# Designing a minibinder against a Streptomyces phosphotransferase

A tryptophan offers its broad, flat ring from a loop of our target, a phosphotransferase from Streptomyces. Around it lie a second tryptophan, a proline-rich loop, a histidine and an alanine-rich helix. Our sequence may represent just one domain of the enzyme.

Target: MPETWWKEMTAALDALADVPPPADREAVREEYLRRVIPEFTGHQVDDVTWTTAHGDLHYGNVTRGPHILDWEGWGRAPYGYDSATLYVYALLTPETAAHIRTQLAPVLDRPEARTGLLTVCAQVLQAQDRVDFYAELADPVREHLAHL

Starting binder, 92 residues: GYNLDSSKKFLKDVLALLVKIMEGKADEKDKKELIEKLNEMINNDFLFLIASIAANILMQEYKKLDPEIKKVVDELAKKVKKELKKEEKEYQ

Folding the sequences together gives this model.
């Protein structure tokens, strides 16, 4: 994707994350992330920075415009969750993942983004036996977690 | 047209007002302000992605909106749909 695409995407995600998260609309449930992060990653969950997110921001939901599709899951999520989804889902293609990591560094380098990243990693590891794509992502995700 | 920083602030302000409506905390002044901001999106050249996000989220919460707000949301959604079709032609 061209640099202008990333500029618009990162600006939109930043603006969305600044919206006070709705109390009654959950993209990611707190009980869920507090259960799956320790169980599947071995990491502890500290304070969660809650933000507003798309909630299902994989590359099947973006266009070259850019446009973001399928907003039915939008709501409250840990900071960095949308950016982490884009990054983690690219881990099978290391050059692509590295480029995405560079573009999303302003979000993913923030300490607050750790919980969002761990949530996505935990989701992949939790569902690896049920979802073929997550089974393929599991080893790259474990490798990434080992270097946190 | 709007620059990147003002478009970001505008989206934040629009969605914060929507969240107040969703939680039953919006007064009539908040609802009037939302209508004013949505009309501004309709009448000006915002970054397409920003207007599209606002339209999509507002449509997800459509049933919670007053009829006057619904009318303006319908107009915004129509503008976004028209712009989306234009972009599809550019990328064919």
């Amino acid at each position: 994707m061209p640099e202008t695409w990333w500029k618009e995407m990162t600006a939109a995600l930043d603006a969305l994350a600044d919206v006070p998260p709705p109390a009654d609309r959950e993209a990611v449930r707190e009980e869920y992330l507090r259960r799956v992060i320790p169980e599947f990653t071995g990491h502890q969950v500290d304070d969660v920075t809650w933000t507003t997110a798309h909630g299902d921001l994989h590359y099947g939901n973006v266009t070259r415009g850019p446009h973001i599709l399928d907003w039915e899951g939008w709501g409250r999520a840990p900071y960095g969750y949308d950016s982490a989804t884009l990054y983690v889902y690219a881990l099978l293609t290391p050059e692509t993942a590295a480029h995405i990591r560079t573009q999303l560094a302003p979000v993913l380098d923030r300490p607050e983004a750790r919980t969002g990243l761990l949530t996505v990693c935990a989701q992949v590891l939790q569902a690896q036996d049920r979802v073929d794509f997550y089974a393929e992502l599991a080893d790259p995700v474990r490798e990434h977690l080992a270097h946190l | 047209g709007y620059n990147l920083d003002s478009s970001k602030k505008f989206l934040k302000d629009v969605l914060a007002l929507l969240v107040k409506i969703m939680e039953g905390k919006a007064d009539e002044k908040d609802k009037k302000e939302l209508i004013e901001k949505l009309n501004e999106m309709i009448n000006n050249d915002f970054l397409f992605l920003i207007a599209s996000i606002a339209a999509n989220i507002l449509m997800q919460e459509y049933k919670k909106l007053d009829p006057e707000i619904k009318k303006v949301v319908d107009e915004l959604a129509k503008k976004v749909k028209k712009e989306l079709k234009k972009e599809e032609k550019e990328y064919q």

The binder's first helix runs along the target's helix and prolines, its third reaches target His67, Trp71 and Trp74, and its fourth meets target Arg64 to His67. Every structure and effect described here is a computer prediction, with no measurement behind it. Each trial makes one or more replacements in the baseline, the best design so far.

## Trial 1: Lys64Tyr

Predicted affinity for the Lys64Tyr variant stays about the same. Neither side chain at this position in the binder's third helix keeps a steady contact with the target, so the aromatic ring apparently has nothing to work with. The baseline keeps lysine.

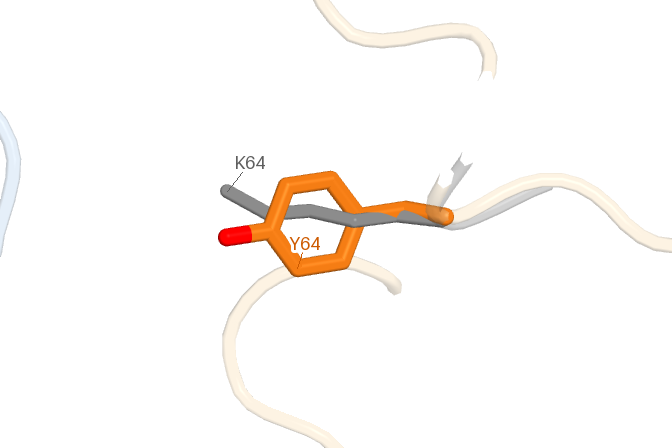
Lys64Tyr has no target residue near enough to draw; in the close-ups, old side chains are gray, new ones orange and target residues blue. In every panel, a dashed line is a polar contact in that particular model; the discussion ignores those that don't recur across predictions.

## Trial 2: Leu15Gly

Should the binder carry Leu15Gly, its affinity is expected to rise. The leucine, in the first helix, rests against target Val19, which glycine only grazes. Meanwhile binder Leu18 gains contact with target Trp74, and contacts with target Glu8 and Ala11 drop away. Removing bulk may let the helix settle more comfortably. Gly15 enters the baseline.

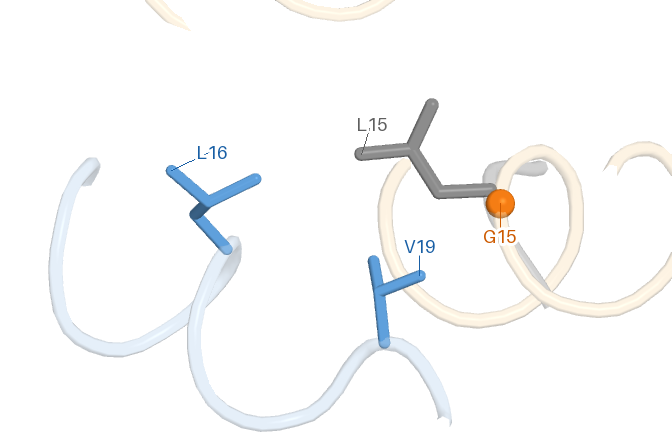
Leu15Gly beside target Leu16 and Val19.

## Trial 3: Lys8Trp, Leu49Trp and Ile53Leu

Next to the baseline, the variant with Lys8Trp, Leu49Trp and Ile53Leu is predicted to bind far worse. In the baseline, binder Lys8 forms a salt bridge with target Asp14, Leu49 nestles among target Met9, Ala12 and Pro66 to Ile68, and Ile53 touches target Ala12 and Trp71. The variant cannot be placed reliably on the target, so its contacts are unknown and no single replacement can be blamed. All are dropped.

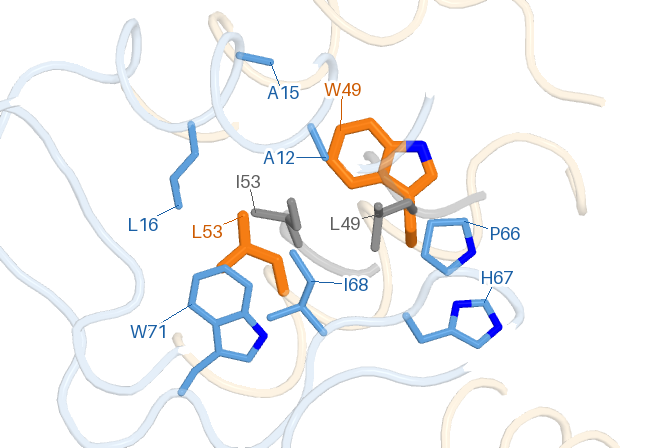
Leu49Trp and Ile53Leu with target residues including Ala12, His67 and Trp71.

## Trial 4: Glu61Ser

Carrying Glu61Ser, the binder underperforms the baseline in predicted binding. The glutamate reaches from the third helix to pair with target Arg25 and lie against target Trp74. Short, uncharged serine does neither, which plausibly accounts for the loss. Glutamate stays.

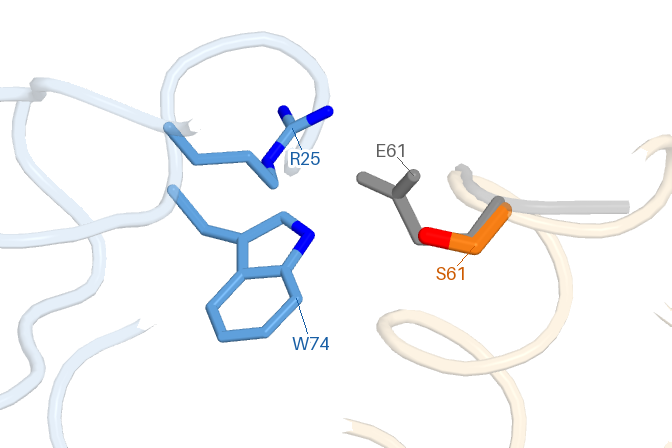
Glu61Ser near target Arg25 and Trp74.

## Trial 5: Leu11Gln

With Leu11Gln, computed binding comes out far weaker than for the baseline. Binder Leu11, in the first helix, packs against target Ala15 and Leu16, whereas glutamine merely brushes the nearby alanines. A polar amide is probably a poor partner for this hydrocarbon surface. Binder Ala16 and Leu18 also lose their contacts, and leucine is retained.

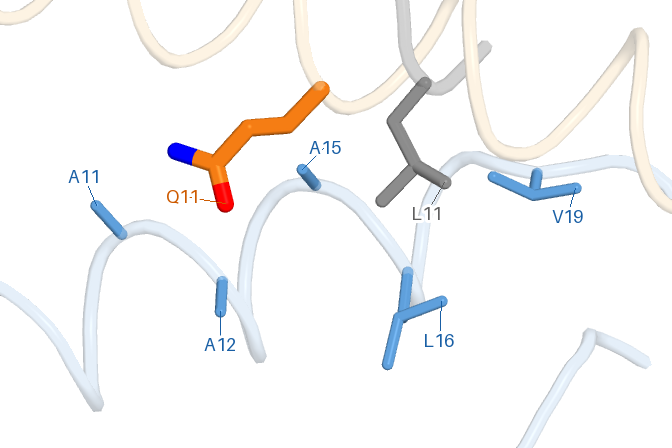
Leu11Gln facing target Ala11, Ala12, Ala15, Leu16 and Val19.

## Trial 6: Leu47Gln, Ile57Glu and Glu61Gln

Under Leu47Gln, Ile57Glu and Glu61Gln, modelled affinity moves sharply downward. Binder loop residue 47 lets go of target Glu8. Position 57, which spans target Trp71 and Trp74 as isoleucine, keeps only Trp74 as glutamate, and neutral Gln61 cannot sustain the salt bridge to target Arg25. Any of these losses could contribute, and the baseline is unchanged.

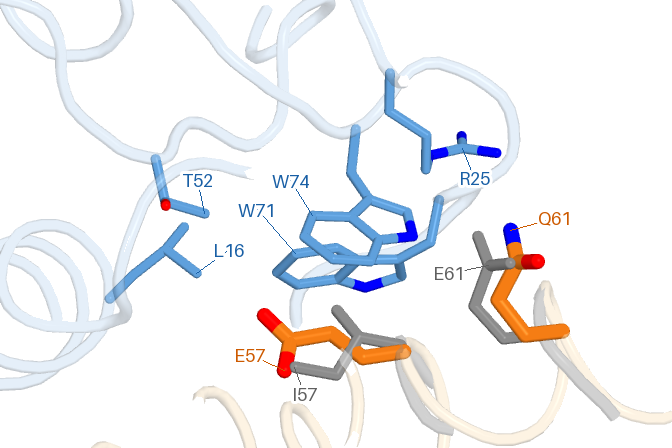
Ile57Glu and Glu61Gln near target Arg25, Trp71 and Trp74.

## Trial 7: Leu49Trp

Predicted affinity for the Leu49Trp variant goes down. Leucine, on the binder's third helix, fits between the target's helix and its Pro66 to Ile68 stretch. Tryptophan loses that loop and target Met9, lying instead on target Glu8, Ala11 and Ala12. The ring seems too large for the recess, though this alone falls short of the drop in trial 3. Leucine stays.

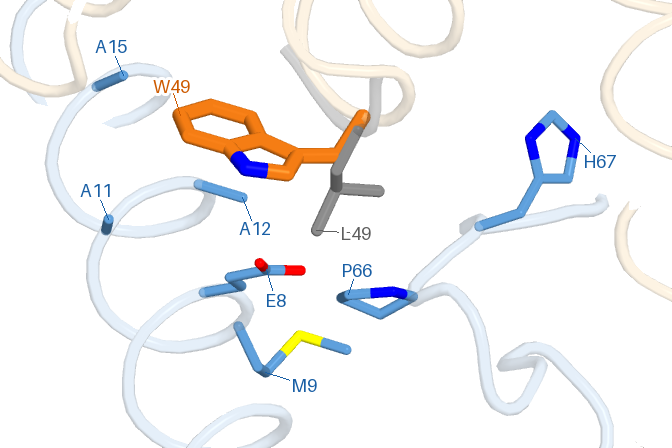
Leu49Trp with target residues including Glu8, Met9, Ala12 and His67.

## Trial 8: Leu11Ala

Should the binder carry Leu11Ala, its predicted affinity falls steeply. Alanine scarcely reaches target Ala15 and misses target Leu16. Read alongside the glutamine result, this suggests that binder position 11 needs both reach and nonpolar character. The baseline keeps leucine.

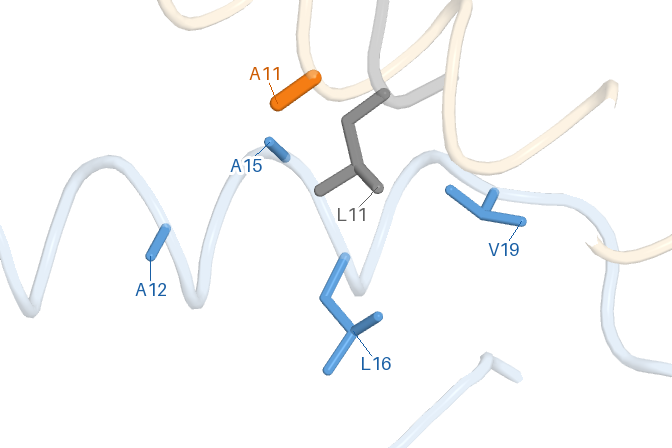
Leu11Ala opposite target Ala12, Ala15, Leu16 and Val19.

## Trial 9: Ile57Met, Glu61Ser and Glu87Met

Next to the baseline, the variant with Ile57Met, Glu61Ser and Glu87Met is predicted to bind better. Flexible Met57 keeps both target tryptophans and extends to target Leu16. In the fourth helix, Met87 settles on target Gly65, which glutamate hardly touched, and binder Tyr91 gains a hydrogen bond to the backbone of target Arg64.

Ser61 again gives up the salt bridge. Since that replacement was unfavorable alone, the gain probably comes from one or both methionines, but we cannot separate them. All three replacements enter the baseline.

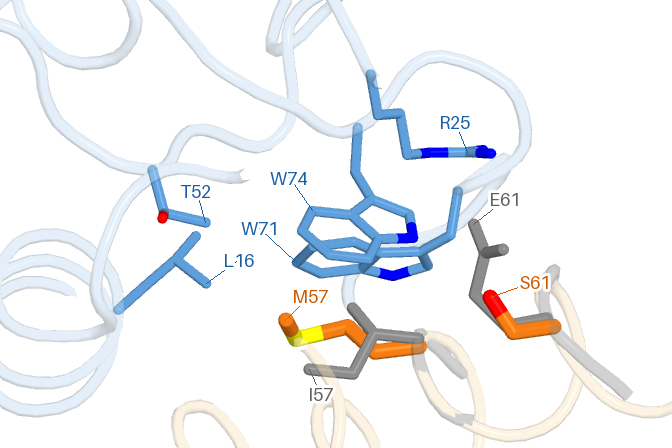
Ile57Met and Glu61Ser near target Leu16, Arg25, Trp71 and Trp74.

## Trial 10: Ile50Phe

Carrying Ile50Phe, the binder roughly matches the baseline in predicted binding. Isoleucine in the third helix touches target Ala12, and phenylalanine adds target Ala11, but binder Leu11 loses target Leu16. The changes may offset each other. Isoleucine remains.

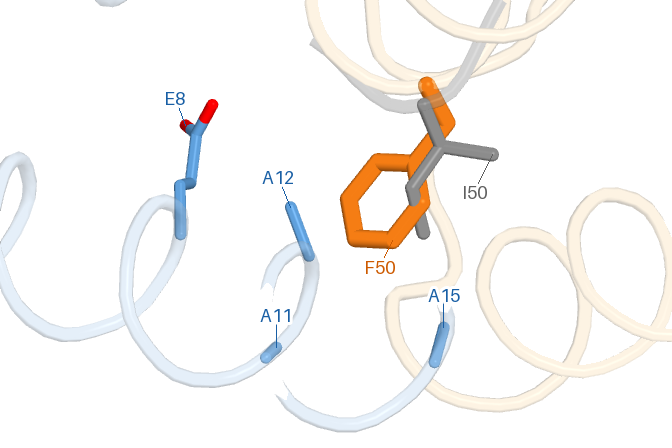
Ile50Phe beside target Glu8, Ala11, Ala12 and Ala15.

## Trial 11: Leu84Val

With Leu84Val, modelled binding comes out weaker than for the baseline. Both side chains reach target His67 from the fourth helix, and binder Met22 loses the distant target Pro22. These contacts offer no clear explanation, although shorter valine may cover the histidine less well. Leucine stays.

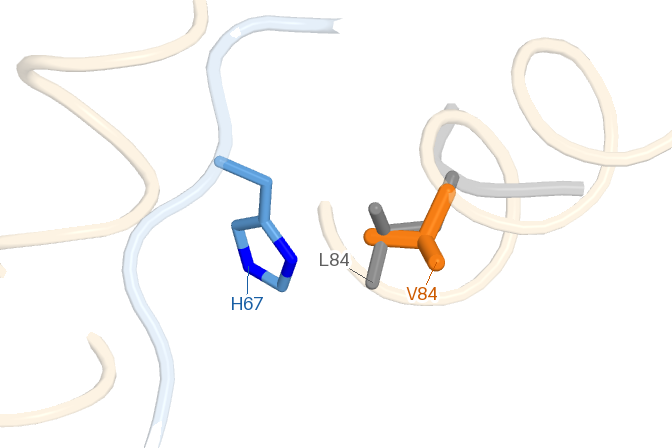
Leu84Val against target His67.

## Trial 12: Leu47Phe, Leu84Phe and Met87Leu

Under Leu47Phe, Leu84Phe and Met87Leu, computed affinity moves downward. The phenylalanines preserve the contacts with target Glu8 and His67, respectively. Leu87, however, no longer holds target Gly65, and binder Tyr91 loses its hydrogen bond to target Arg64. Methionine's reach may matter, but it is not tested alone. None is adopted.

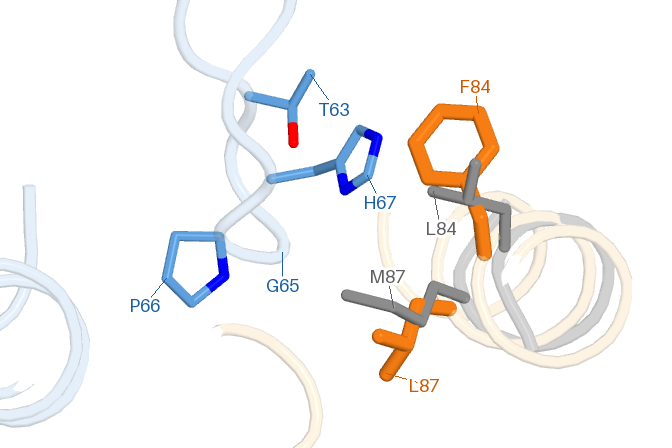
Leu84Phe and Met87Leu near target Thr63, Gly65, Pro66 and His67.

## Trial 13: Ala55Val

Predicted affinity for the Ala55Val variant is essentially unchanged. Neither residue at this third-helix position engages the target. Binder Met22 loses target Pro22 and binder Tyr91 loses its bond to target Arg64, so those losses need not be costly in themselves. Alanine stays.

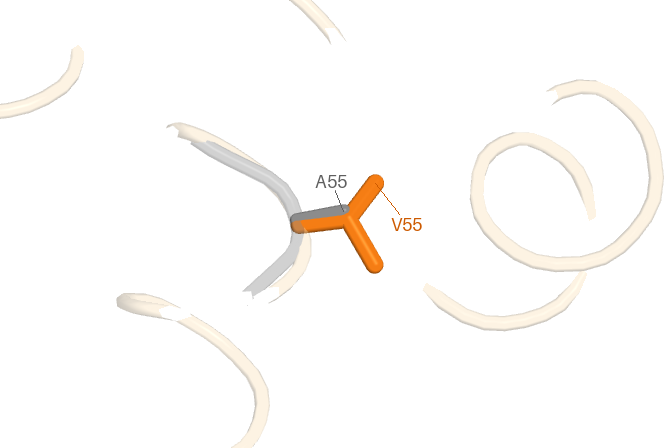
Ala55Val, with no target residue close enough to draw.

## Trial 14: Glu23Phe

Should the binder carry Glu23Phe, its affinity is expected to fall a long way. The glutamate, at the end of the first helix, hydrogen bonds to the backbone of target Ala23. Phenylalanine touches target Pro22, Ala23 and Asp24, but its ring cannot form that bond. The added contact apparently fails to compensate, and glutamate is kept.

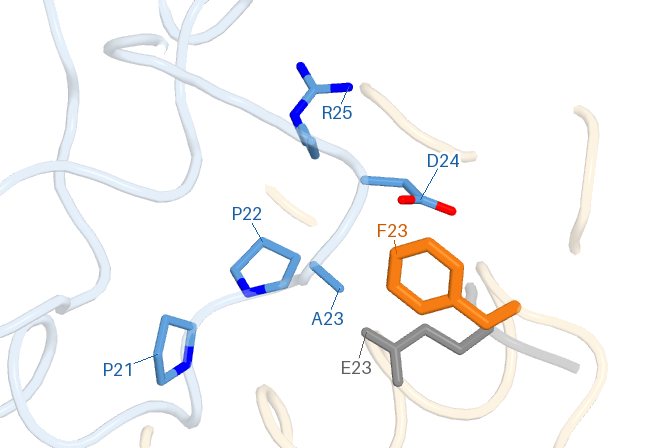
Glu23Phe along target Pro21 to Arg25.

## Trial 15: Glu23Asp

Next to the baseline, the Glu23Asp variant is predicted to bind about equally well. Aspartate is shorter, yet it preserves the hydrogen bond to target Ala23 and also packs against that residue. This supports the inference that the bond matters more than side-chain length. The baseline keeps glutamate.

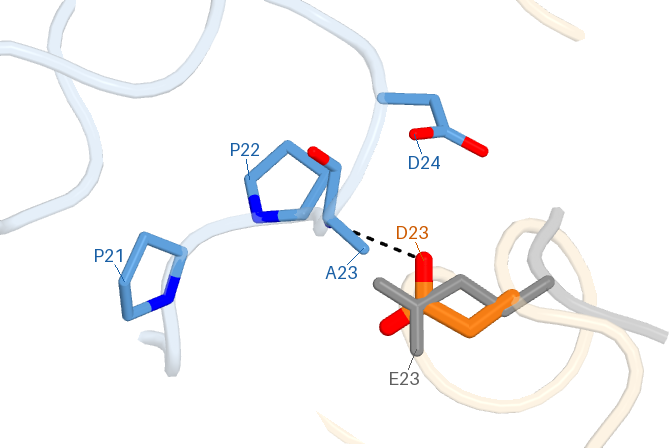
Glu23Asp beside target Pro21 to Asp24.

## Trial 16: Leu11Val, Leu47Arg and Leu84Gly

Carrying Leu11Val, Leu47Arg and Leu84Gly, the binder trails the baseline in predicted binding. Arg47 gains a salt bridge with target Glu8, but Val11 falls short of target Leu16, and both Gly84 and binder Ser52 lose target His67. Shortening positions 11 and 84 was unfavorable earlier and could mask any benefit from arginine. The set is dropped.

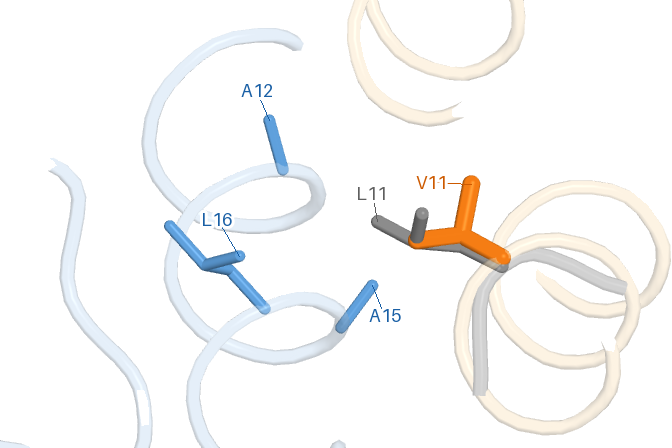
Leu11Val facing target Ala12, Ala15 and Leu16.

## Trial 17: Phe48Ser, Ile50Gln and Tyr91Asn

With Phe48Ser, Ile50Gln and Tyr91Asn, predicted binding comes out weaker than for the baseline. Ser48 abandons target His67, and Asn91 loses tyrosine's backbone hydrogen bonds to target Arg64 and Gly65. Gln50 adds a bond to the backbone of target Ala11, apparently too little to offset the weakened hold on the loop. The baseline stands.

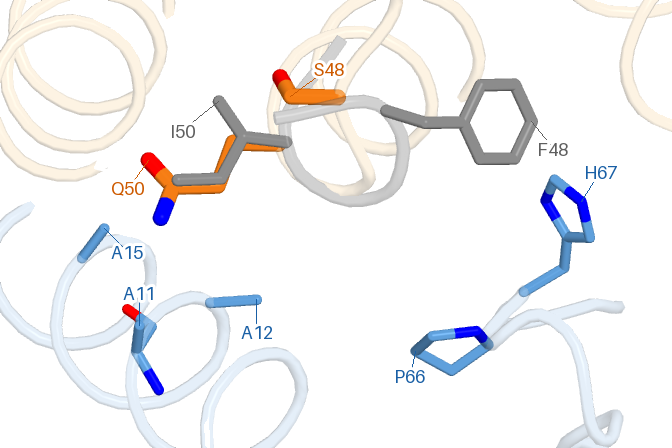
Ile50Gln and Phe48Ser near target Ala11, Ala12, Pro66 and His67.

## Trial 18: Glu23Leu, Phe48Met and Gln60Trp

Under Glu23Leu, Phe48Met and Gln60Trp, modelled affinity declines. Leu23 touches target Asp24 but forfeits the bond to target Ala23, and Met48 loses target His67. Trp60 meets the same target residues as glutamine: Trp71, Glu72 and Trp74. The losses echo earlier trials, while the tryptophan's own effect is unresolved. None is kept.

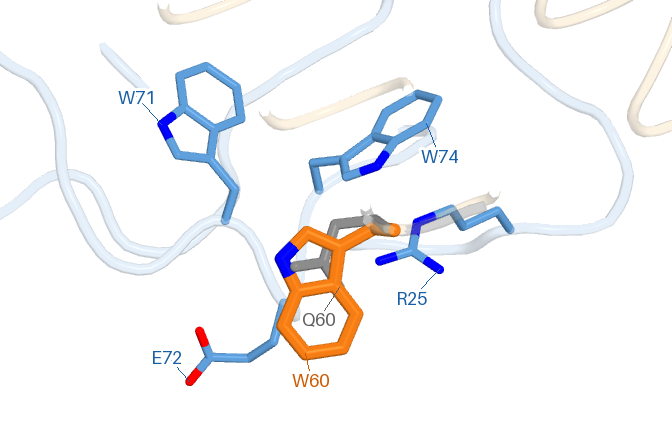
Gln60Trp with target Arg25, Trp71, Glu72 and Trp74.

## Trial 19: Glu23Asp, Asn56Glu and Glu90Lys

Predicted affinity for the variant with Glu23Asp, Asn56Glu and Glu90Lys holds about steady. Asp23 again bonds to target Ala23, Glu56 lies on target Trp71 as asparagine did, and binder position 90 has no lasting contact with either charge. Binder Ser52 and Tyr91 lose their bonds to target His67 and Arg64 without evident net cost. The baseline is unchanged.

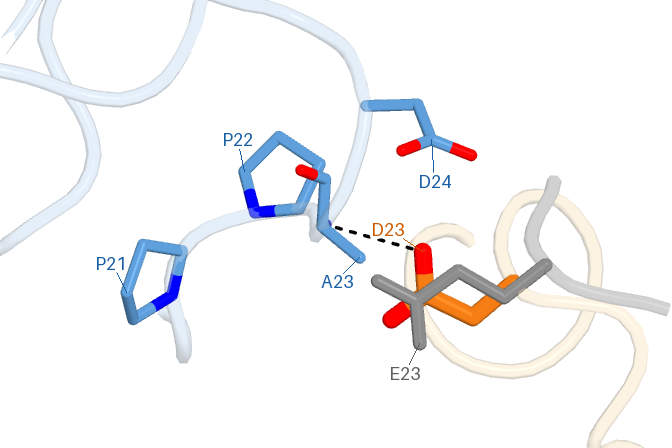
Glu23Asp next to target Pro21 to Asp24.

## What the target asks of a binder

The best design is that of trial 9, carrying Leu15Gly, Ile57Met, Glu61Ser and Glu87Met. It is predicted to bind far better than the starting design, with a confidently modelled interface.

Final binder: GYNLDSSKKFLKDVGALLVKIMEGKADEKDKKELIEKLNEMINNDFLFLIASIAANMLMQSYKKLDPEIKKVVDELAKKVKKELKKMEKEYQ

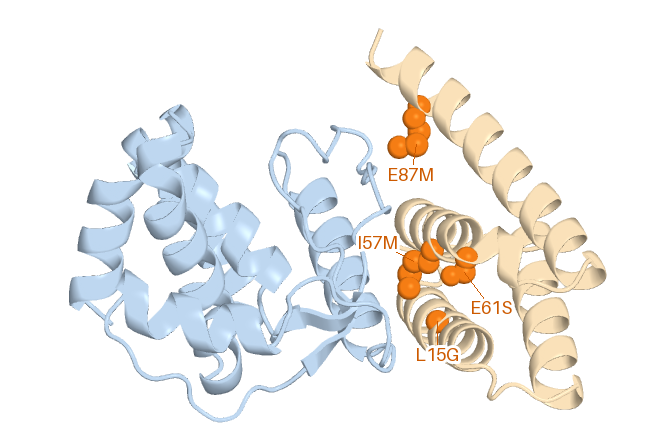
The final complex, with the target pale blue, the binder pale orange and side chains that differ from the start as orange spheres.

The predictions favor well-fitted nonpolar side chains: leucine at binder position 11 against target Ala15 and Leu16, at 49 between the target's helix and loop, and at 84 against target His67. Position 15 does better as glycine than as leucine. At position 23, they favor a carboxylate that can hydrogen bond to the backbone of target Ala23.

Evidence from combined replacements is less certain. It supports methionine at binder position 57 across the target's tryptophans and at 87 over target Gly65, with aromatic rings at 48 and 91 along that same loop. Although the final design has Ser61, the isolated comparison favors glutamate there, paired with target Arg25.

The predictions argue against a small or polar residue at binder position 11, tryptophan at 49, a shorter side chain at 84 and a nonpolar one at 23. Replacements at 55 and 64, which make no steady contact with the target, bring no predicted gain.